# Replacements in a minibinder against an Anaerofustis flavodoxin family protein

The target is a flavodoxin family protein from Anaerofustis.

Target sequence: MKYSIYYESKTGNTKLLAEKAYEILKKDIVNFEEYKGNYIDYNEDIIIVGFWTDKGGATDNIKELLSKIENKKIILFGTAGFMSDKEYYEKIINNVKEDINESCEVIDYFMCQGKMGIGIRKRYEKSLETNPDDENIKVMIKNFDNALSHPDEEDLKAFEGLLTKYM

Starting minibinder: QEDDEEEEEEEEEFFRELMEFMLFYMIQNGAEFNEDFIDEFLAQFGNFFDPDEIEAFKEFIRQ

Co-folded model of the target and the binder:
Amino acid sequence: MKYSIYYESKTGNTKLLAEKAYEILKKDIVNFEEYKGNYIDYNEDIIIVGFWTDKGGATDNIKELLSKIENKKIILFGTAGFMSDKEYYEKIINNVKEDINESCEVIDYFMCQGKMGIGIRKRYEKSLETNPDDENIKVMIKNFDNALSHPDEEDLKAFEGLLTKYM
Amino acid sequence: QEDDEEEEEEEEEFFRELMEFMLFYMIQNGAEFNEDFIDEFLAQFGNFFDPDEIEAFKEFIRQ
């Protein structure tokens, strides 16, 4: 079984997952790169594509990559700043699938939380100063704090468990 | 000028995360993504925003 891995990472979250996939599959990897607009069919069996969540889906850069892949099995992986939820993550994945050619098969996917930039927390803190009794702002600060450690060792182990099914 | 660029990047990053929360909230409540939902979200979660940011957030969503 031969693999290619393409990814895009904004703040390093998705890169951590991509590097884990590389570590596990490296003997059988024919291409590993951060996608910059050049897709080559290396006659691999499975293409693994990593994205960060932008407006409920992948970026235009990753959508462009997905539109070029034909007649392949695809594994998707992604990161989002908001807490883990099966329905939310399935919605994101379903949106990403809209850019995948019908000749391809998405055989599995993985989603986990990823840490957010410190500017997000500062902004929530400003809003809370103006509205100190707002429980929704407090919930978002808790989500930020929970995200700080993600992707964590449990996320990486779960991703490894998924990938070993295809070895 | 430098402050303006940094502030815009922070605003866009903030709007991006709030859009993710809005989409999560929509799914949890079984709602449809339409203008009525967006108006209800902004009415309920308006305290996240400075008063002058609400229209900018609506423009961000429409992109």
């Amino acid at each position: 079984m031969k693999y290619s891995i393409y990814y895009e990472s904004k703040t390093g979250n998705t890169k951590l997952l991509a590097e884990k996939a590389y570590e596990i599959l490296k003997k059988d990897i024919v291409n590993f790169e951060e996608y910059k607009g050049n897709y080559i069919d290396y006659n691999e069996d499975i293409i693994i594509v990593g994205f960060w969540t932008d407006k409920g889906g992948a970026t235009d850069n990753i959508k462009e990559l997905l539109s070029k892949i034909e007649n392949k099995k695809i594994i998707l992986f992604g990161t989002a700043g908001f807490m883990s939820d099966k329905e939310y993550y399935e919605k994101i994945i379903n949106n990403v699938k809209e850019d995948i050619n019908e000749s391809c098969e998405v055989i599995d996917y993985f989603m986990c939380q990823g840490k957010m930039g410190i500017g997000i927390r500062k902004r929530y803190e400003k809003s809370l100063e103006t509205n100190p009794d707002d429980e929704n702002i407090k919930v978002m600060i808790k989500n930020f704090d929970n995200a700080l450690s993600h992707p964590d060792e449990e996320d990486l182990k779960a991703f490894e468990g998924l990938l070993t099914k295809y070895m | 000028q430098e402050d303006d660029e940094e502030e815009e990047e922070e605003e866009e990053e903030f709007f991006r995360e709030l859009m993710e929360f809005m989409l999560f909230y929509m799914i949890q409540n079984g709602a449809e993504f339409n203008e009525d939902f967006i108006d209800e979200f902004l009415a309920q979660f308006g305290n996240f925003f400075d008063p002058d940011e609400i229209e900018a957030f609506k423009e961000f969503i429409r992109q």

All structures and binding outcomes here are computed predictions, with no experimental measurement behind them.

## Step 1: N47R + D50G

Consider N47R + D50G. Relative to the starting design, predicted affinity is greatly lowered. Binder N47, in the second helix, hydrogen-bonds to target N131 and D134, while binder D50, in a loop, only grazes target R123. The variant has no reliable pose. Arginine may be too long for the asparagine's site, or glycine may loosen the loop.

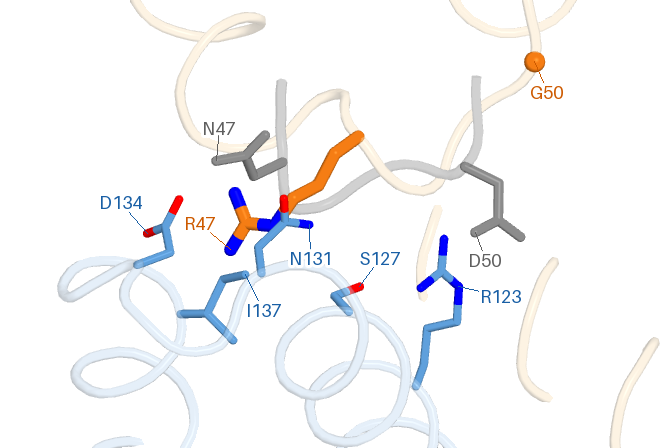
N47R + D50G overlaid on the earlier pose near target R123, N131 and D134, with old side chains gray, new ones orange and target residues blue. Only one of the repeated predictions is pictured each time, with dashes for its possible hydrogen bonds; some don't hold up in repeat predictions, and the text doesn't count them.

## Step 2: E20V + F60W

Introducing E20V + F60W sharply lowers predicted binding. Binder E20, in the first helix, hydrogen-bonds to target Y88, and binder F60, in the third, lies against target K55. Valine cannot make that side-chain bond, and tryptophan needs more room. Either could explain why the variant cannot be placed with confidence.

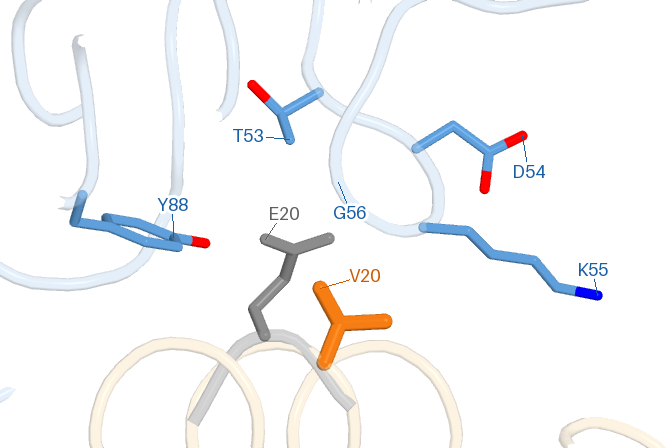
E20V overlaid on the earlier pose, with target T53, D54, K55 and Y88.

## Step 3: R16L + I27L

With R16L + I27L, predicted binding holds steady. Binder R16 forms a salt bridge with target D54 but sits near the like charge of target K10. Leucine gives up both attraction and repulsion, perhaps an even trade, and packs on target W52. At the far end of the first helix, binder L27 keeps isoleucine's contacts with target Y88 and K91 but loses E87. The starting design remains the running best.

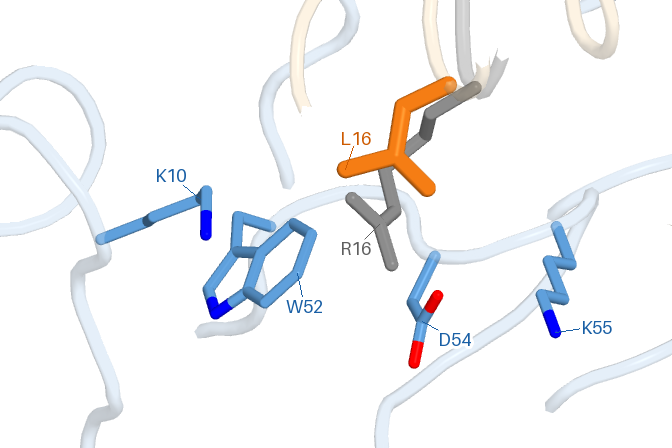
R16L beside target K10, W52, D54 and K55.

## Step 4: E13D + R16N

Given E13D + R16N, predicted binding rises. Binder D13 still touches target I120 and adds a salt bridge with target K10. Binder N16 exchanges the salt bridge to target D54 for hydrogen bonds to the backbone of target T53 and K55. Elsewhere, binder E17 and Q63 gain hydrogen bonds to target N143 and K55, respectively.

The replacements plausibly cooperate, since one removes a positive charge near the target's K10 as the other engages it. Both are carried forward in the new running best.

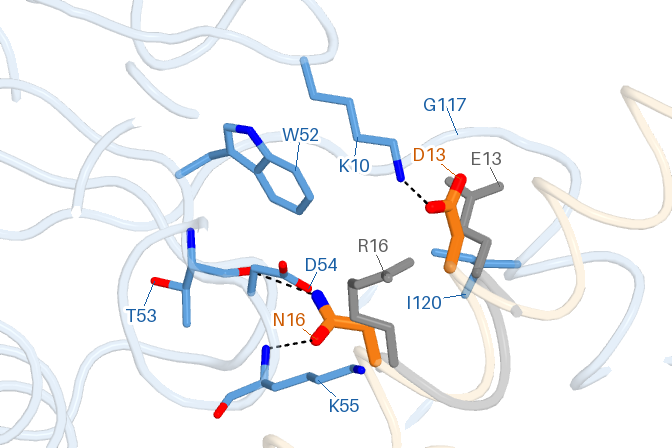
E13D + R16N with target K10, T53, D54, K55 and I120.

## Step 5: F48M + F60L

Consider F48M + F60L. Predicted affinity falls far below that of the running best. Binder F48, in the second helix, rests among target Y124, N136, I137 and M140. Methionine loses N136, and its backbone bonds to target R123 instead of S127. Binder L60 still packs on target K55, but binder E20 loses its packing on target F82 and Y88. Flat, rigid rings may support this interface better than aliphatic chains, though neither position is tested alone.

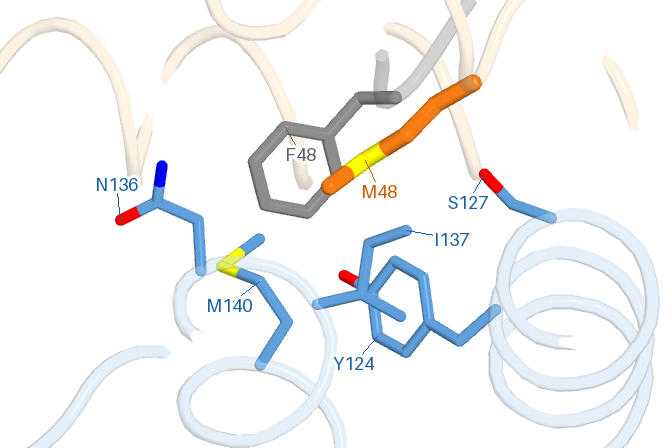
F48M among target Y124, S127, N136, I137 and M140.

## Step 6: M26K + Q63K

Introducing M26K + Q63K greatly weakens predicted binding. Binder M26 brushes target K91, and the binder's terminal Q63 hydrogen-bonds to target K55. Each replacement puts a positive charge near a target lysine, so repulsion is a reasonable inference, although no dependable pose emerges to confirm it.

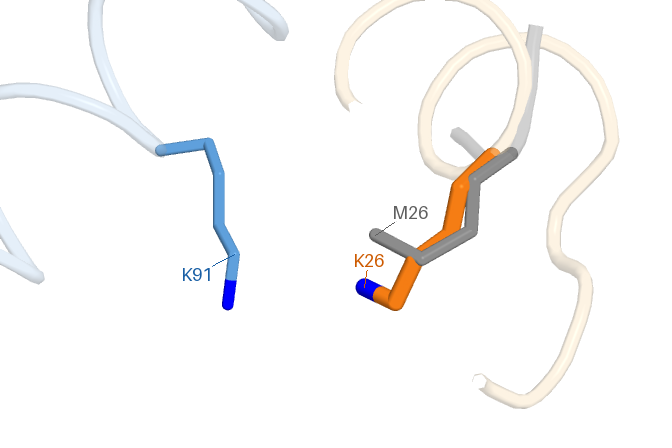
M26K overlaid on the earlier pose beside target K91.

## Step 7: N16L + N47D

For N16L + N47D, predicted binding deteriorates severely. No pose is trustworthy. Leucine cannot reproduce binder N16's hydrogen bonds to the backbone of target T53 and K55, and binder D47 would face another acid, target D134. Because L16 is tolerated in step 3, suspicion leans toward D47, though the background differs.

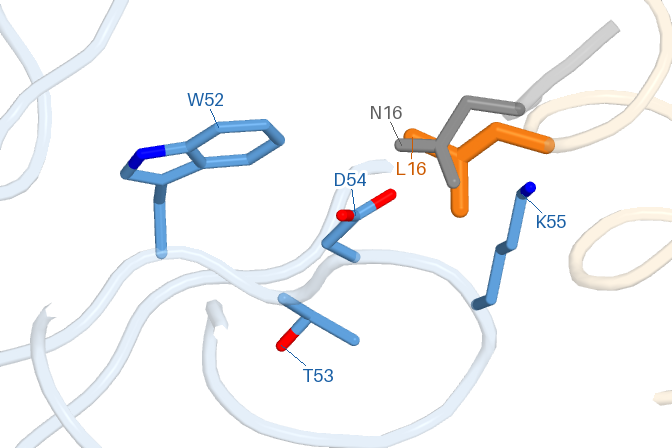
N16L with target W52, T53, D54 and K55.

## Step 8: F24E + Q63R

Given F24E + Q63R, predicted binding drops steeply. Binder F24, in the first helix, packs on target F82, D85 and Y88. Glutamate would put a charge among those rings and beside an acid, while binder R63 would confront target K55. Both look unfavorable, but the variant's position on the target is unresolved.

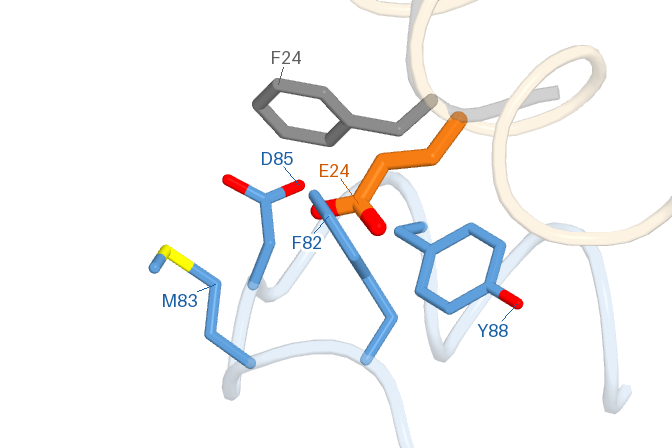
F24E overlaid on the earlier pose, with target F82, M83, D85 and Y88.

## Step 9: L18V + D50Y

Consider L18V + D50Y. Predicted affinity is far lower than for the running best. Binder L18 and D50 make only glancing contact with target Y124 and K126, respectively, which does not explain the loss of a credible pose. The cause may lie within the binder, since valine suits a helix less well than leucine and aspartate often stabilizes turns.

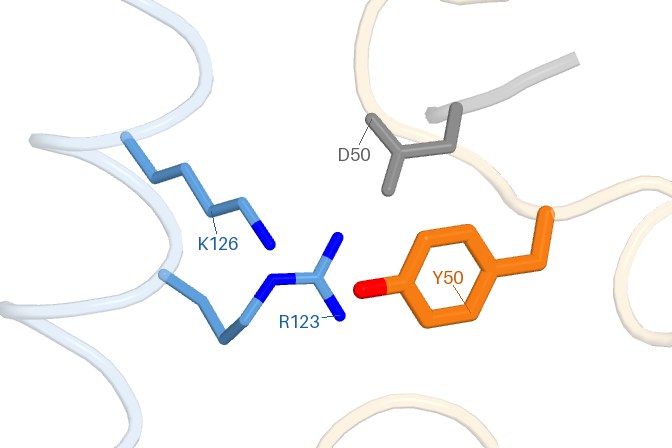
D50Y overlaid on the earlier pose near target R123 and K126.

## Step 10: L23A + I27A

Introducing L23A + I27A substantially reduces predicted binding. Binder position 23 loses its light contact with target G56 and Y88. Binder position 27, which packed on target E87, Y88 and K91, now only skims K91, and binder E20 stops packing on target F82. Two alanines probably leave too little nonpolar surface against this target helix.

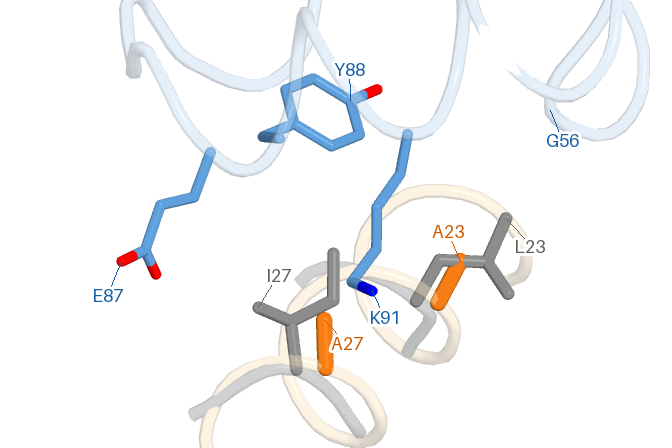
L23A + I27A opposite target G56, E87, Y88 and K91.

## Step 11: L23T + M26A

With L23T + M26A, predicted binding is essentially unchanged. Binder T23 packs on target Y88, and binder A26 gives up a marginal contact with target K91. Neither large side chain appears essential, which suggests that the loss in step 10 owes more to position 27. The running best stays as it is.

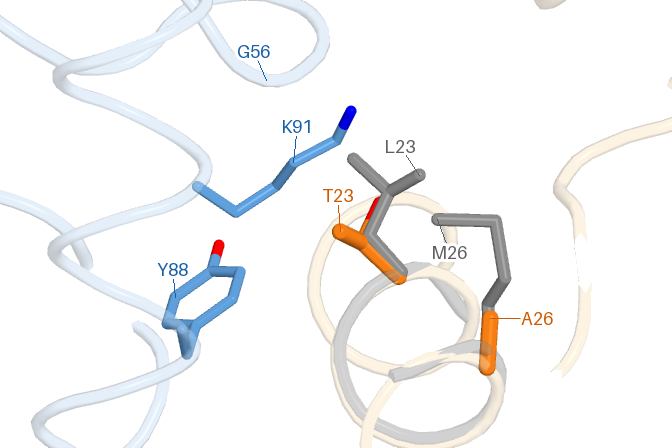
L23T + M26A near target G56, Y88 and K91.

## Step 12: N16Y + F24K

Given N16Y + F24K, predicted binding falls sharply. The modelled placement is unreliable. Tyrosine may be too bulky where binder N16 bonds to the backbone of target T53 and K55. Binder K24 could in principle pair with target D85, but it sacrifices the ring that meets target F82 and Y88.

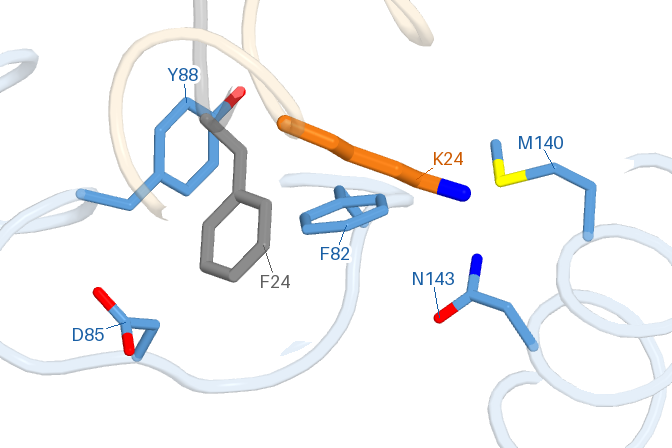
F24K overlaid on the earlier pose, with target F82, D85 and Y88.

## Step 13: E17I + I27L

Consider E17I + I27L. Relative to the running best, predicted affinity is raised. Binder E17, in the first helix, packs on target G81, M116 and M140 and hydrogen-bonds to target N143. Isoleucine relinquishes M140 and N143 but adds target F82 and I120. Binder L27 again packs on target Y88 and K91, and binder E20 gains packing on target T53 and G81.

The site around binder position 17 is mostly nonpolar, so removing a charge there plausibly outweighs the lost hydrogen bond. I27L belongs to a neutral pair in step 3, which points toward E17I without isolating it. Both replacements join the running best.

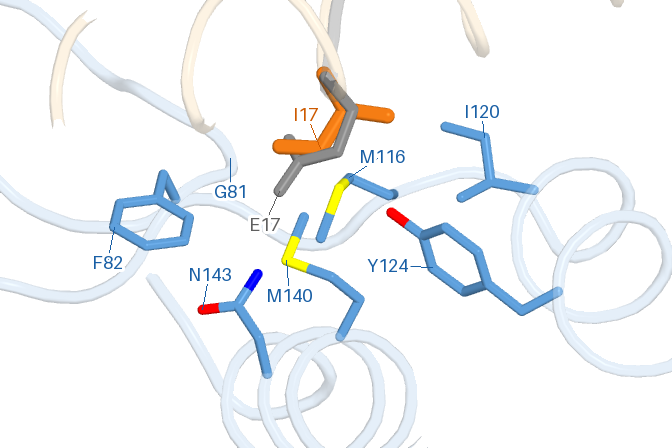
E17I among target G81, F82, M116, I120, M140 and N143.

## Step 14: E20G + F24Y

Introducing E20G + F24Y lowers predicted binding by a wide margin. Binder E20 nestles among target T53, A80, G81, F82 and Y88, hydrogen-bonding to Y88 and to the backbone of G81 and F82. Glycine loses these bonds, keeps only faint contact and may also weaken the helix. Binder Y24 packs on target F82 and M83 but leaves D85 and Y88. Both replacements thus loosen the hold on target Y88, a likely source of the loss.

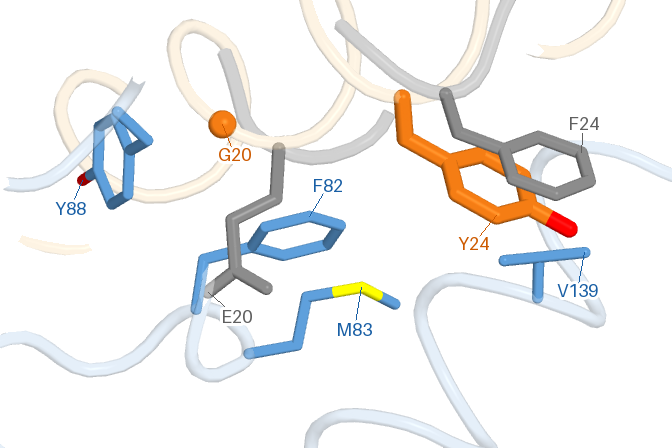
E20G + F24Y with target F82, M83 and Y88, the old binder overlaid on the new pose.

## Step 15: F21N + L23M

For F21N + L23M, predicted binding worsens greatly. Binder N21 still touches target F82 and M140, as phenylalanine does, and binder M23 packs on target Y88 and K91, but the pose shifts. The retained contacts may mislead, since a small polar amide is a poor substitute for a ring against nonpolar side chains.

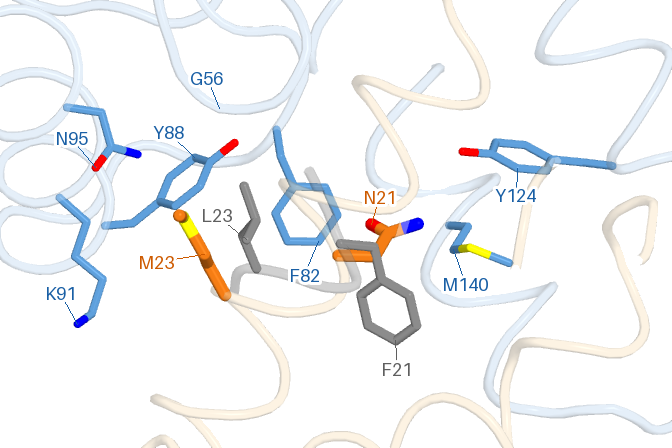
F21N + L23M near target F82, Y88, K91 and M140.

## Step 16: F24Y + D50Y

Given F24Y + D50Y, predicted binding drops heavily. In the running best, binder D50 forms a salt bridge with target K126, which tyrosine cannot keep. Binder Y24 adds a hydroxyl that may not fit among target F82, D85 and Y88. No convincing pose results, and each replacement has already appeared in a poor pair, so the cost cannot be apportioned.

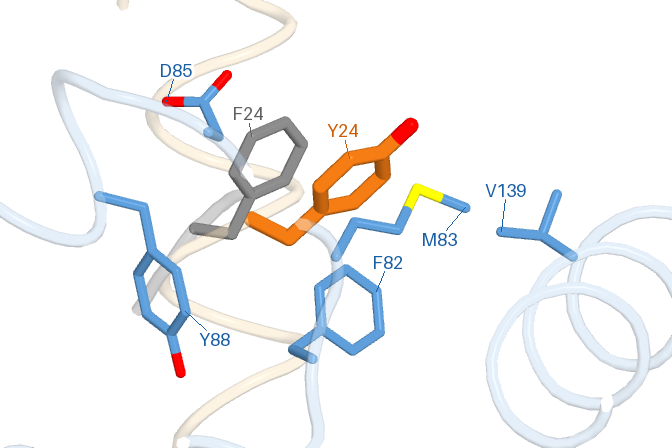
F24Y with target F82, M83, D85 and Y88.

## Step 17: F21N + Q44E

Consider F21N + Q44E. Predicted affinity lies far below that of the running best. The pose is uncertain. Binder Q44, in the second helix, has no stable target contact, whereas binder F21 lies on target F82 and M140. Together with step 15, this implicates the loss of the ring, although the added charge may contribute.

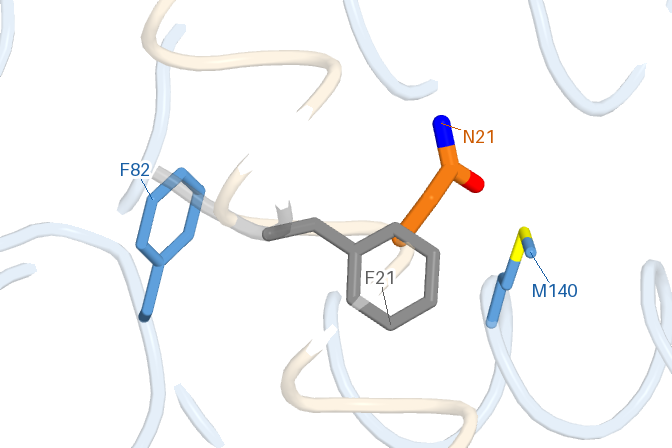
F21N beside target F82 and M140.

## Step 18: F49I + Q63M

Introducing F49I + Q63M lowers predicted binding, though less drastically. Binder M63 merely brushes target K55, losing glutamine's hydrogen bond. Binder F49, a loop residue, has no persistent target contact, and isoleucine only grazes target R123. The backbone bond to target S127 passes from binder F48 to N47, and binder D13 leaves target I120. Either the missing bond or a rearranged loop could be responsible.

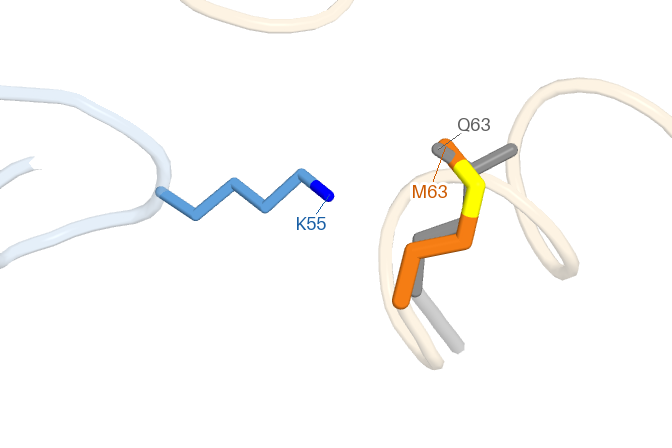
Q63M beside target K55.

## What the target wants from a binder

The best design overall comes from step 13 and carries E13D + R16N + E17I + I27L. It has a confidently modelled interface and is predicted to bind far better than the starting design.

Final sequence: QEDDEEEEEEEEDFFNILMEFMLFYMLQNGAEFNEDFIDEFLAQFGNFFDPDEIEAFKEFIRQ

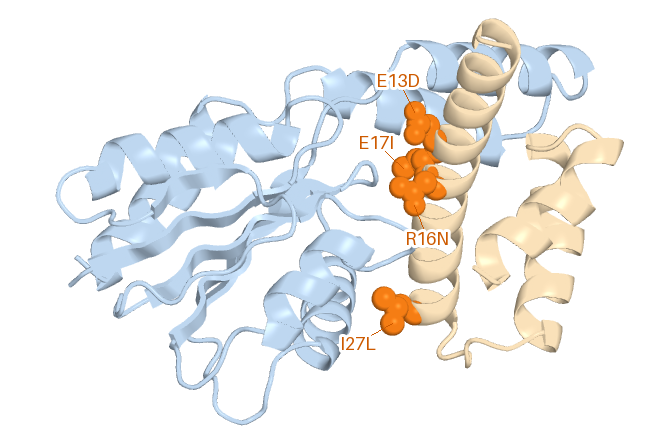
The whole final complex, with the target pale blue, the binder pale orange and side chains that differ from the start as orange spheres.

Because the replacements come in pairs, single-position preferences remain inferences. The predictions favor a nonpolar face on the binder's first helix: isoleucine at 17 against target F82, M116 and I120, phenylalanines at 21 and 24 around target F82, and leucine or isoleucine at 27 against target Y88 and K91. Binder F48 provides another anchor on target Y124, I137 and M140, and binder F60 covers target K55.

Among the binder's polar positions, the predictions favor aspartate at 13 for target K10, asparagine at 16 for the backbone of target T53 and K55, and glutamate at 20 for target G81, F82 and Y88. They also favor keeping binder N47, D50 and Q63, which meet target D134, K126 and K55, respectively. Binder positions 23 and 26 tolerate threonine and alanine together.

The predictions disfavor replacing the binder's phenylalanines at 21, 24, 48 and 60, even with tyrosine at 24, as well as losing its E20 or shrinking its positions 23 and 27 together to alanine. They also argue against placing like charges beside the target's K55, K91 and D134.